Biochemist: The target is TsaB, the tRNA (adenosine(37)-N6)-threonylcarbamoyltransferase complex dimerization subunit type 1, from Pseudobdellovibrionaceae.

Target sequence: MIILSCDTSTLLGSVAIHKDGQLLVEKSLMRQGSHSDALNLLIKDCLDQAKLNLNNIDLFATGLGPGSFTGIRISFNTMKTLAMTFAKPMAGIDSLKSLAYLNRNARPTENSEICCAINAFKNMLYIATYKIEGESVFETRPPQVVRVQELNNFLQTPILFVGDGYFAYENYLKTHCGDKLIRNENIHDYPTAVAVGHCASLENKFFHWSELLPLYLRASEAEENLNGIKYQPL

Starting minibinder: MSKEIEKDLKEFFRDMDGDELKSAEKVLELIKEAIKAMEKKLKKAKRDGGDDEYIKQLEDDLKSAREFYKMVKKIYKEAKKER

Co-folded model of the target and the binder:
């Protein structure tokens, strides 16, 4: 089974190809914005390096978010367009789960949980917590939006804290969450297509391209403005 | 491609913003290149006297990809004009 995967929910946009659960190639680019100009080039580069054609792909997998609303839609819509053209199934992996997988080896102990945090802007975070048994990722607290001011109360004990949410609010987090945020040099702070492809291979959960939906957790900025959602300063 | 698939495609492209449509155009170019490569592979397999079952599979795959590409491209262009 050959899987083409992508994730563009955060600053790191990436594409990967797996064959029978093994990574063949990954390409990535760090940039601001939706990755709308770059994603197709990353796909082309991966296919060229793997010496594959799009019709050789058996499964199109995408990061579902949460994350950048526009970024999620670019990866999602790209994979749907490919899946429907080649009549292939899709898989979707939430980007917080991708972070948990990537950080399985950065835990202080094998029993340590991981708190995954993606910047949700306007002083908010997309947050979930996980435990890991082998390569399997188990949700201990579901994906949700948490205000940065509430994070200290959300966290009960010191926990490995990963994701770009850390950098987005670093000064505030260091001041108000103190010793609860465990970090080290082995941490991966961006979801990747490698994690998407690997998790899709393990979960073996396939959808028709018309059935798969993104995980937004927040409405778009336009919808929030229409609904009067208010920014809360720190 | 069924009427249900066509309806789903119309809704899919209708919901896209300008950046998403621009990205979709680039993806359609990738698909076009993939179809050209499939054509070359089929031509080579016929020239080299490949297995009949293998050649039939390549022909069926190419026919399917061409039909879907034409429909997707048509609906994409209609969605782009309606904006």
């Amino acid at each position: 089974m050959i899987i083409l995967s992508c994730d563009t929910s955060t600053l790191l946009g990436s594409v990967a190809i797996h064959k029978d659960g093994q990574l063949l190639v990954e390409k990535s680019l760090m940039r601001q914005g939706s990755h709308s100009d770059a994603l197709n080039l990353l796909i082309k580069d991966c296919l060229d390096q793997a010496k594959l054609n799009l019709n050789n792909i058996d499964l199109f997998a995408t990061g579902l978010g949460p994350g950048s609303f526009t970024g999620i839609r670019i990866s999602f819509n790209t994979m749907k367009t490919l899946a429907m053209t080649f009549a292939k199934p899709m898989a979707g992996i939430d980007s917080l789960k991708s972070l948990a997988y990537l950080n399985r080896n950065a835990r202080p102990t094998e029993n340590s949980e991981i708190c995954c945090a993606i910047n949700a802007f306007k002083n908010m975070l997309y947050i979930a917590t996980y435990k890991i048994e082998g390569e399997s990722v188990f949700e201990t607290r579901p994906p949700q939006v948490v205000r940065v001011q509430e994070l200290n109360n959300f966290l009960q004990t010191p926990i490995l804290f990963v994701g770009d949410g850390y950098f987005a609010y670093e000064n505030y987090l260091k001041t108000h969450c103190g010793d609860k945020l465990i970090r080290n040099e082995n941490i991966h702070d961006y979801p990747t297509a490698v994690a998407v492809g690997h998790c899709a291979s393990l979960e073996n959960k396939f959808f028709h391209w018309s059935e798969l939906l993104p995980l937004y957790l927040r409405a778009s900025e336009a919808e929030e403005n229409l609904n009067g959602i208010k920014y809360q300063p720190l | 491609m069924s009427k249900e698939i066509e309806k789903d495609l119309k809704e899919f492209f209708r919901d896209m913003d300008g950046d998403e449509l621009k990205s979709a155009e680039k993806v359609l170019e990738l698909i076009k290149e993939a179809i050209k490569a499939m054509e070359k592979k089929l031509k080579k397999a016929k020239r080299d006297g490949g297995d009949d079952e293998y050649i039939k599979q390549l022909e069926d795959d190419l026919k399917s990809a061409r039909e879907f590409y034409k429909m997707v491209k048509k609906i994409y262009k209609e969605a782009k004009k309606e904006r």

Structural biologist: The structures and effects on binding we discuss are computed, so they are presumably sensible estimates, but none is a measurement.

Biochemist: What does S64G do in the binder's third helix?

Structural biologist: Predicted affinity holds steady. The serine has no lasting contact with the target, and glycine only grazes the target's T85, so there seems little to gain or lose. We keep the starting design.

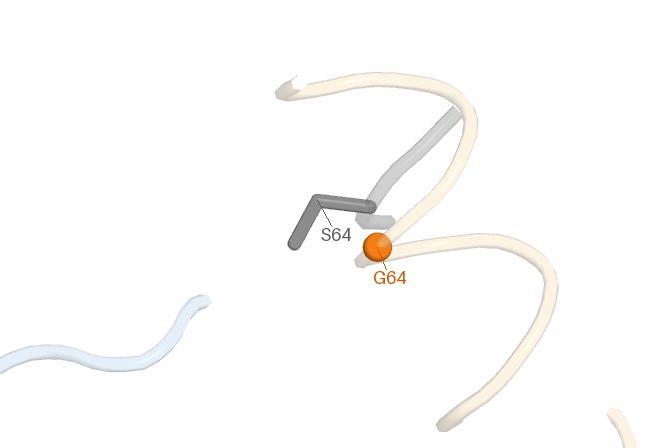
S64G, with no target residue near enough to draw; close-ups show old side chains in gray, new ones in orange and target residues in blue. Each close-up shows one of several predicted models, with close polar atoms joined by dashes; some don't hold up in repeat predictions, and the text doesn't count them.

Biochemist: And F68M, a turn along that helix?

Structural biologist: Predicted affinity rises. Both side chains rest against the target's T85, so the contacts don't explain the gain, though flexible methionine may settle there more easily than a rigid ring. This becomes the working design.

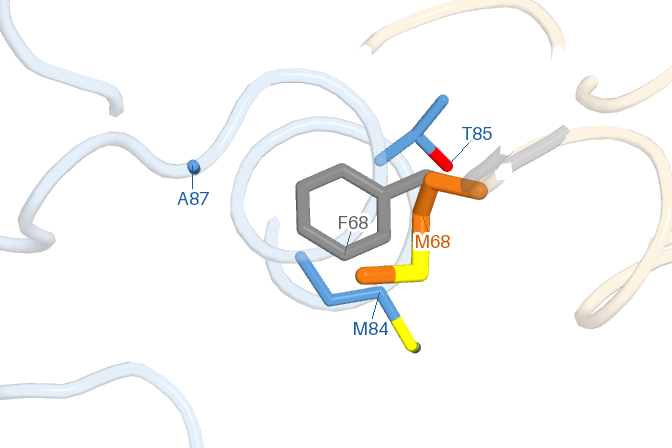
F68M beside target residues M84, T85 and A87.

Biochemist: What about L30A, in the second helix?

Structural biologist: Predicted affinity falls sharply, and the binder can no longer be placed reliably. Leucine lies against the target's I43 and K44. Alanine is probably too short to cover that surface, which suggests the leucine is an anchor. It stays.

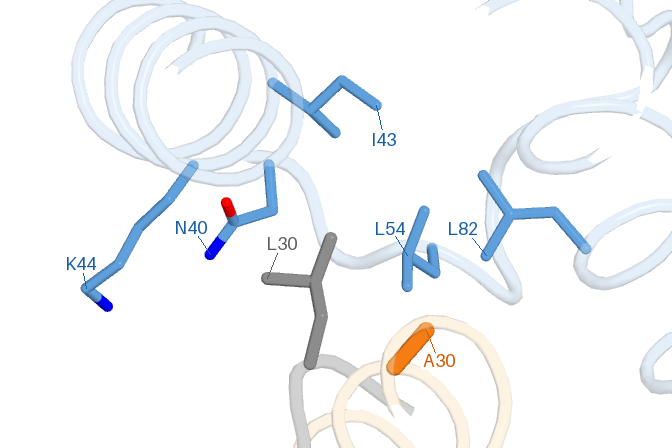
L30A laid onto the earlier pose, with target residues N40, I43, K44, L54 and L82.

Biochemist: How does F12R/A65E fare?

Structural biologist: There is a large fall in predicted affinity. In the first helix, F12 lies across the target's N77, K80 and M84. Arginine hydrogen-bonds to T81 but brings its positive charge close to that of K80. In the third helix, glutamate keeps alanine's contact with the target's F86, putting a charge against a nonpolar ring. Either could be costly, and binder contacts with W209 and N53 also disappear. Neither substitution is kept.

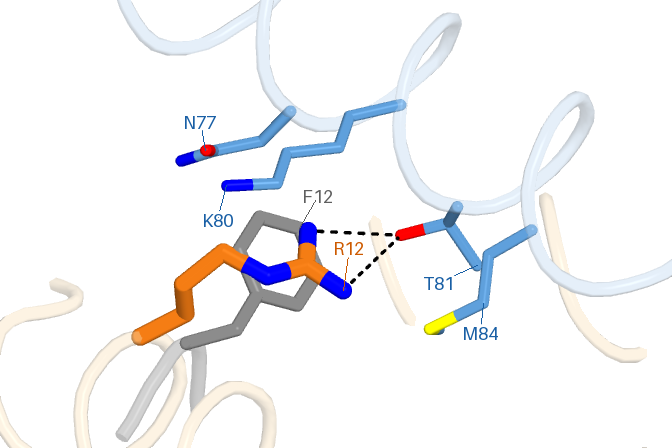
F12R among target residues N77, K80, T81 and M84.

Biochemist: Suppose we take two histidines, K26H/M68H?

Structural biologist: Predicted affinity is about the same. H26 touches the target's N40 as lysine does, while H68 stays against T85 and adds hydrogen bonds to the backbone of M84 and T85. Polar contacts form elsewhere, but the binder's L30 leaves K44 and its D8 leaves W209. Gains and losses may cancel, and the working design stands.

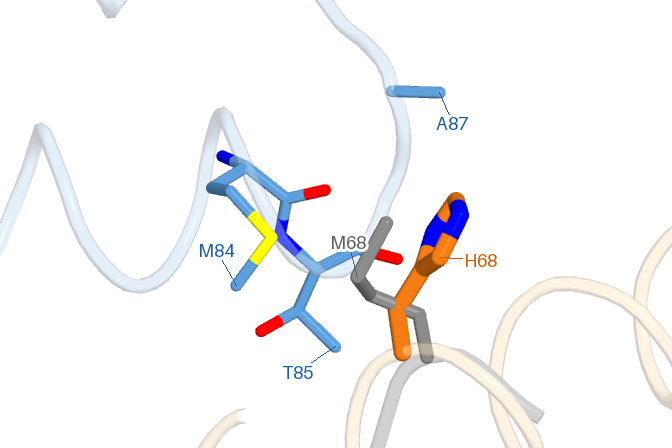
M68H near target residues M84, T85 and A87.

Biochemist: What happens with D19E/V27T, both in the second helix?

Structural biologist: Predicted affinity rises. Aspartate only brushes the target, whereas the longer glutamate hydrogen-bonds to its S34 and S36. Threonine, shaped much like valine, remains against the target's T81 and L82 and can also hydrogen-bond to N40. The binder's S23 gains a backbone bond to N40 too. Polar groups finding partners may explain the rise, though I can't divide the credit. Both substitutions enter the working design.

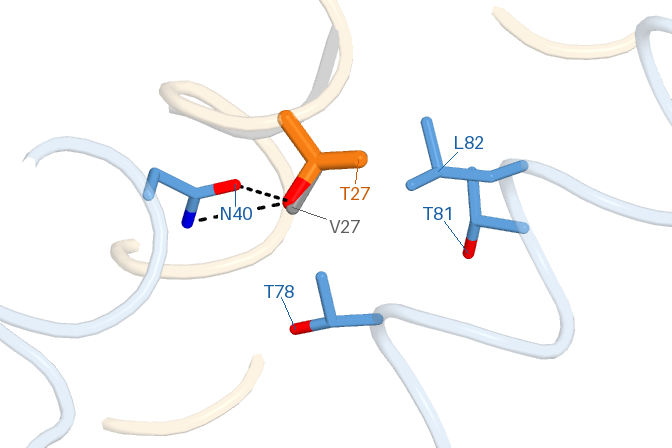
V27T with target residues N40, T78, T81 and L82.

Biochemist: And the conservative pair I5L/I31V?

Structural biologist: They leave predicted affinity level. In the first helix, leucine takes over isoleucine's contact with the target's W209. In the second, the shorter valine loses L82 but keeps T85 and F86. The main nonpolar contacts survive, which probably suffices. We carry neither forward.

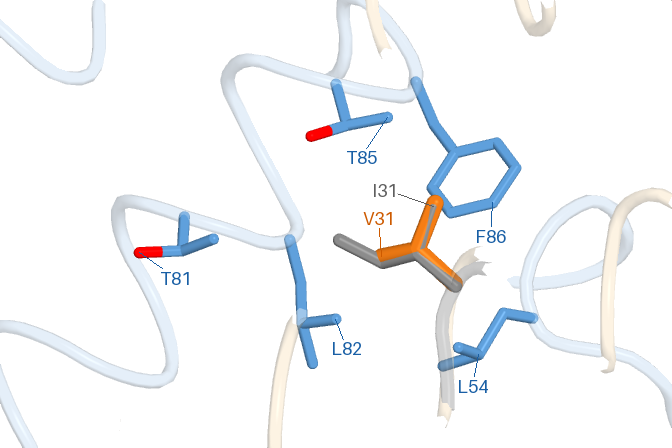
I31V with target residues L54, L82, T85 and F86.

Biochemist: What if E19Q removes the new glutamate's charge?

Structural biologist: Predicted affinity hardly moves. Glutamine has the same reach and also hydrogen-bonds to the target's S34 and S36, so the charge appears dispensable. E19 stays.

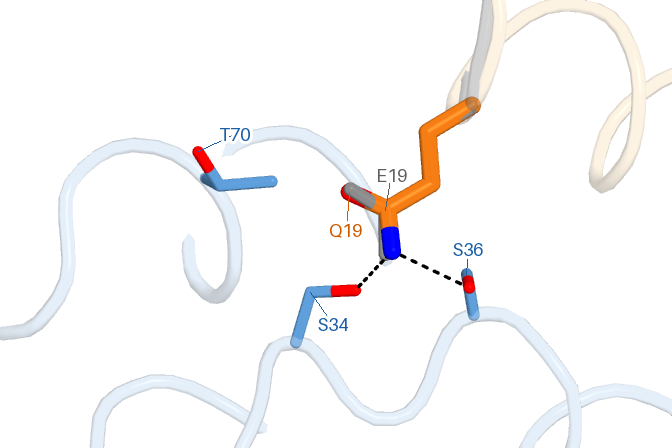
E19Q near target residues S34, S36 and T70.

Biochemist: What comes of S23N/A34S, in the second helix?

Structural biologist: No real change in predicted affinity. Asparagine keeps serine's bonds to the target's N40 and adds one to T78, while S34 on the binder adds a side-chain bond to the target's N53. New hydrogen bonds often just replace those made with water, which may apply here. Neither is adopted.

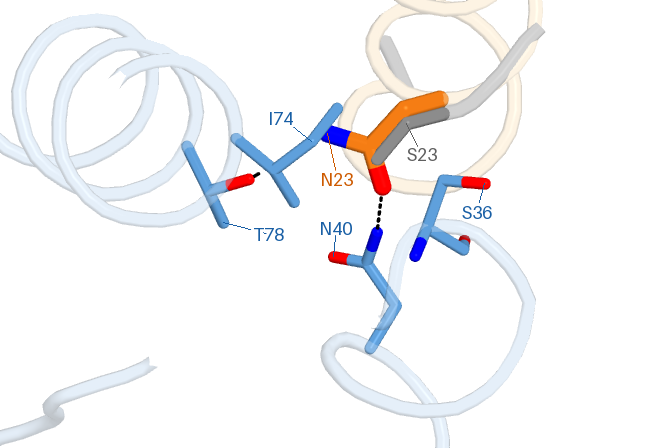
S23N among target residues S36, N40, I74 and T78.

Biochemist: And L30R/E33A?

Structural biologist: Predicted affinity falls steeply, and the binder sits in a different pose. Leucine's contacts with the target's N40, I43 and K44 are gone, with arginine lying instead by A87 and bonding to the T85 backbone. Alanine gives up glutamate's salt bridge to K44. Given L30A, losing leucine could be enough, but the salt bridge may matter too. We keep both original residues.

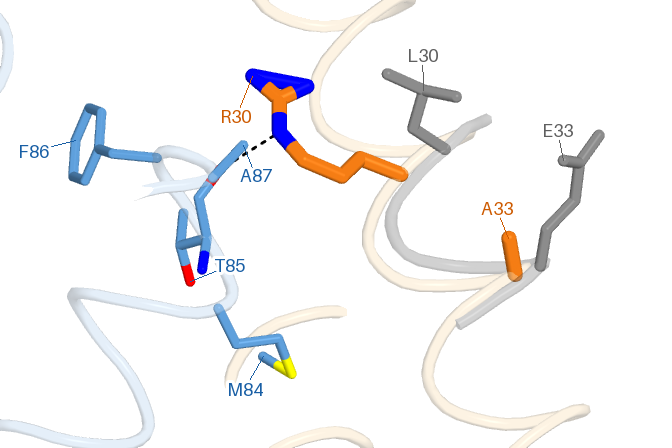
L30R/E33A, with the old binder laid onto the new pose, near target residues M84, T85, F86 and A87.

Biochemist: What about M16W, in the loop between the first two helices?

Structural biologist: Predicted affinity falls. Tryptophan touches the target's N77 just as methionine does, and the binder's D15 loses its backbone hydrogen bond to R73. The bulky ring may disturb the loop, though the contacts don't establish that. Methionine remains.

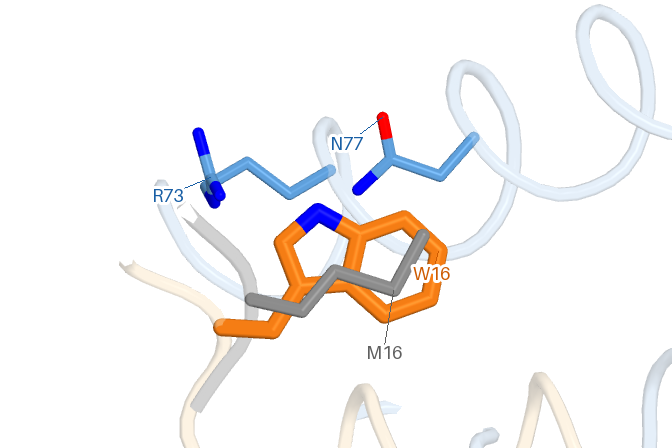
M16W beside target residues R73 and N77.

Biochemist: How does E19N compare?

Structural biologist: Predicted affinity is essentially unchanged, although the shorter asparagine loses the hydrogen bonds to the target's S34 and S36. Those bonds therefore seem optional. That hints that T27 matters more in the D19E/V27T gain, without isolating it. We retain E19.

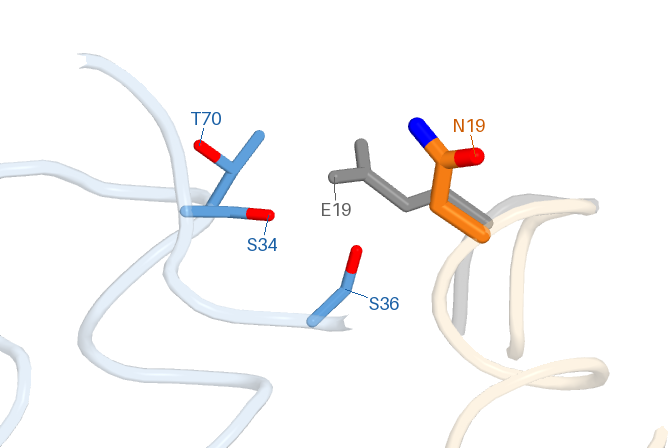
E19N near target residues S34, S36 and T70.

Biochemist: And F12E?

Structural biologist: Predicted affinity stays about where it is. Glutamate trades the ring's contacts with the target's N77, K80 and M84 for a salt bridge to K80. So the ring is replaceable, and charge repulsion remains a plausible reason for the fall with F12R/A65E. The binder's D15 loses its backbone bond to R73 here too, so that loss alone is unlikely to explain M16W. F12 stays.

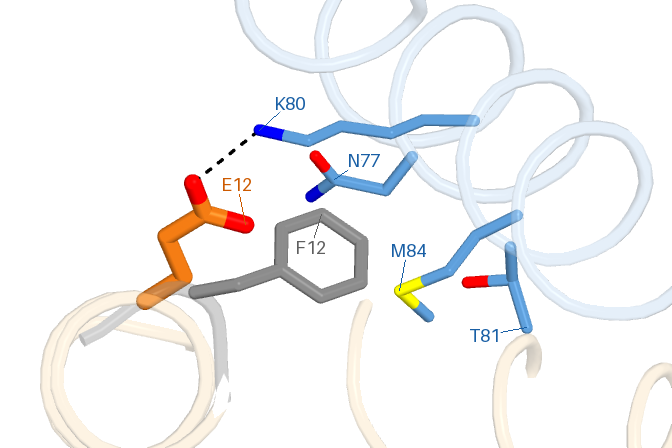
F12E among target residues N77, K80, T81 and M84.

Biochemist: What does D8E/M38Q give?

Structural biologist: Much the same predicted affinity. In the first helix, glutamate reaches further onto the target's W209 than aspartate does. In the second, glutamine meets N55 as methionine does. Both sit toward the interface's edge, which may make them forgiving. The working design is unaltered.

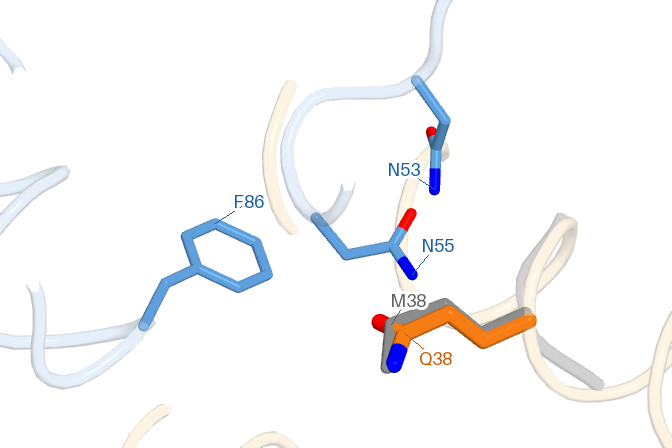
M38Q with target residues N53, N55 and F86.

Biochemist: And E20I/K26G, in the second helix?

Structural biologist: Here predicted affinity falls. Isoleucine still touches the target's R73 and I74 and adds N77, but it cannot make glutamate's salt bridge to R73. Glycine loses most of lysine's contact with N40 and tends to loosen helices. Either could be responsible, and both are dropped.

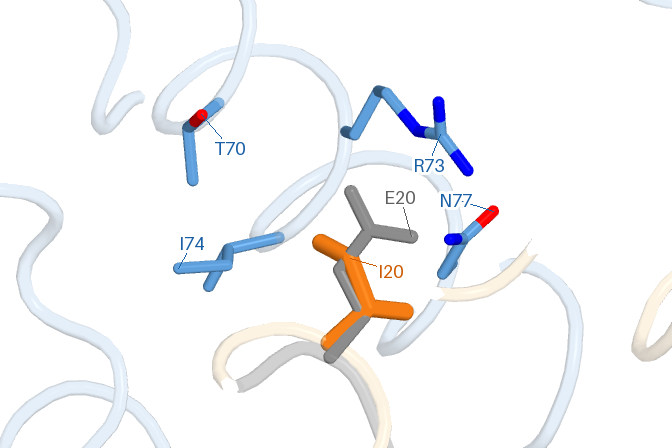
E20I among target residues T70, R73, I74 and N77.

Biochemist: What about L9V/V72L, in the first and third helices?

Structural biologist: With these, predicted affinity rises. Valine keeps leucine's contact with the target's M84. Position 72 only skims T81 and T85, and as leucine it skims M84 as well. Such small differences don't explain the gain, though shrinking one side chain and enlarging another might improve the fit around M84. The working design takes both.

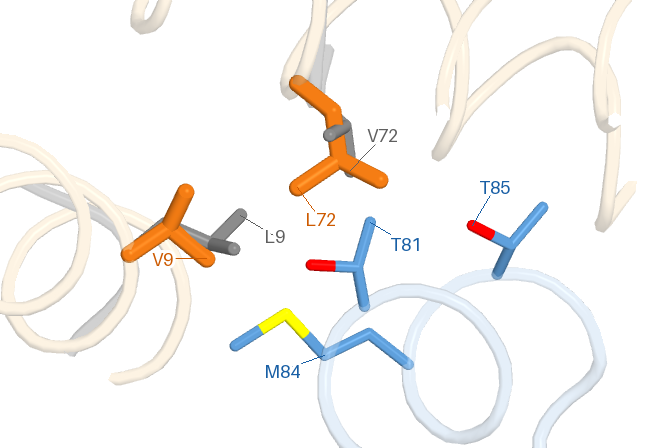
L9V and V72L near target residues T81, M84 and T85.

Biochemist: How does I31L do?

Structural biologist: Predicted affinity is no different to speak of. Leucine covers the target's L82, T85 and F86 as isoleucine does, so this patch seems to accept either shape. A salt bridge from the binder's D15 to R73 disappears without evident cost. We keep I31.

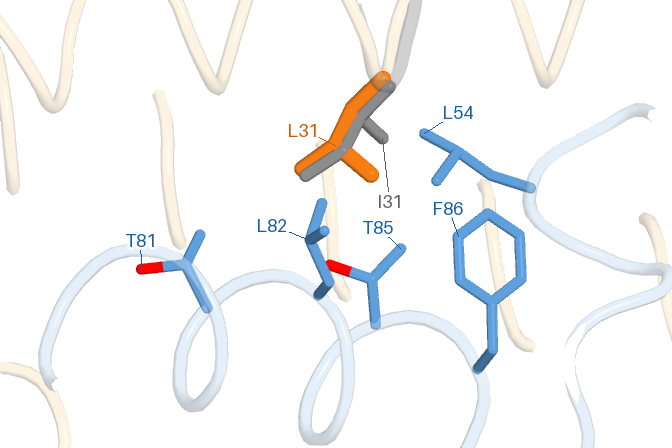
I31L with target residues L54, L82, T85 and F86.

Biochemist: And M38L?

Structural biologist: Again, predicted affinity is level. Leucine lies against the target's N55, like methionine and glutamine, suggesting a tolerant position, although the binder's I31 slips off F86. M38 stays.

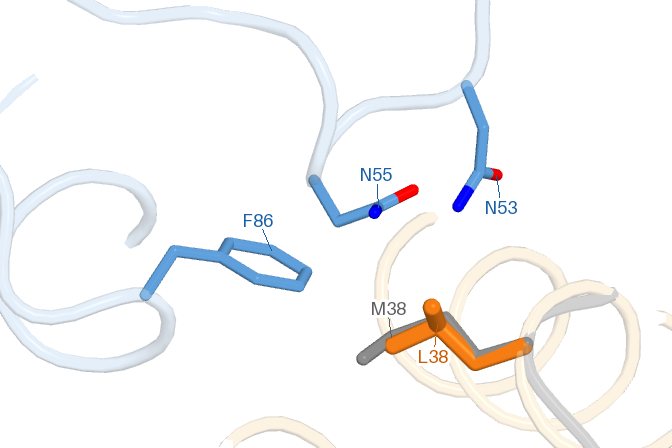
M38L with target residues N53, N55 and F86.

Biochemist: Which design comes out best overall?

Structural biologist: The one carrying L9V/D19E/V27T/F68M/V72L. Its predicted affinity is far above that of the starting design, and its interface is modelled with confidence.

Final sequence: MSKEIEKDVKEFFRDMDGEELKSAEKTLELIKEAIKAMEKKLKKAKRDGGDDEYIKQLEDDLKSAREMYKMLKKIYKEAKKER

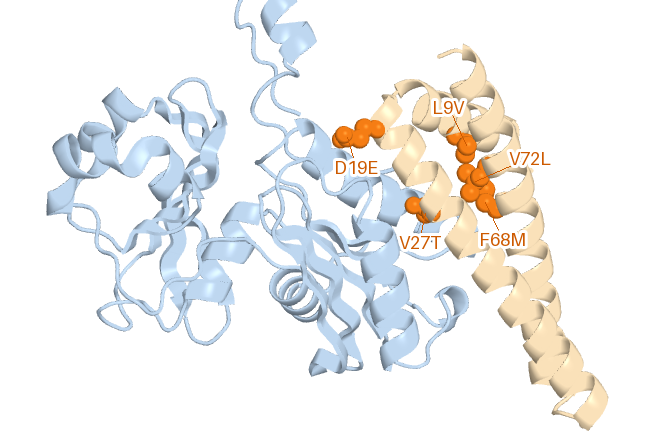
The final complex, with the target in pale blue, the binder in pale orange and side chains that differ from the start as orange spheres.

Biochemist: So what does this target want from a binder?

Structural biologist: The predictions favor a helix anchored by leucine at binder position 30, against the target's N40, I43 and K44. Beside it they favor threonine at 27, which combines packing with a hydrogen bond to N40, and an aliphatic side chain at 31 for L82, T85 and F86. Around the target's M84 and T85, methionine beats phenylalanine at binder position 68, and valine at 9 does well together with leucine at 72.

The binder's E20 and E33 pair with the target's R73 and K44 and look worth keeping, though neither is changed alone. Position 12 accepts phenylalanine or glutamate beside the target's K80, while 19 and 38 tolerate several side chains.

The predictions argue against shrinking L30 or putting tryptophan at 16. Less certainly, since these come in pairs, they disfavor arginine at 12 or 30, glutamate at 65 and glycine at 26. Extra hydrogen bonds do not by themselves guarantee higher predicted affinity.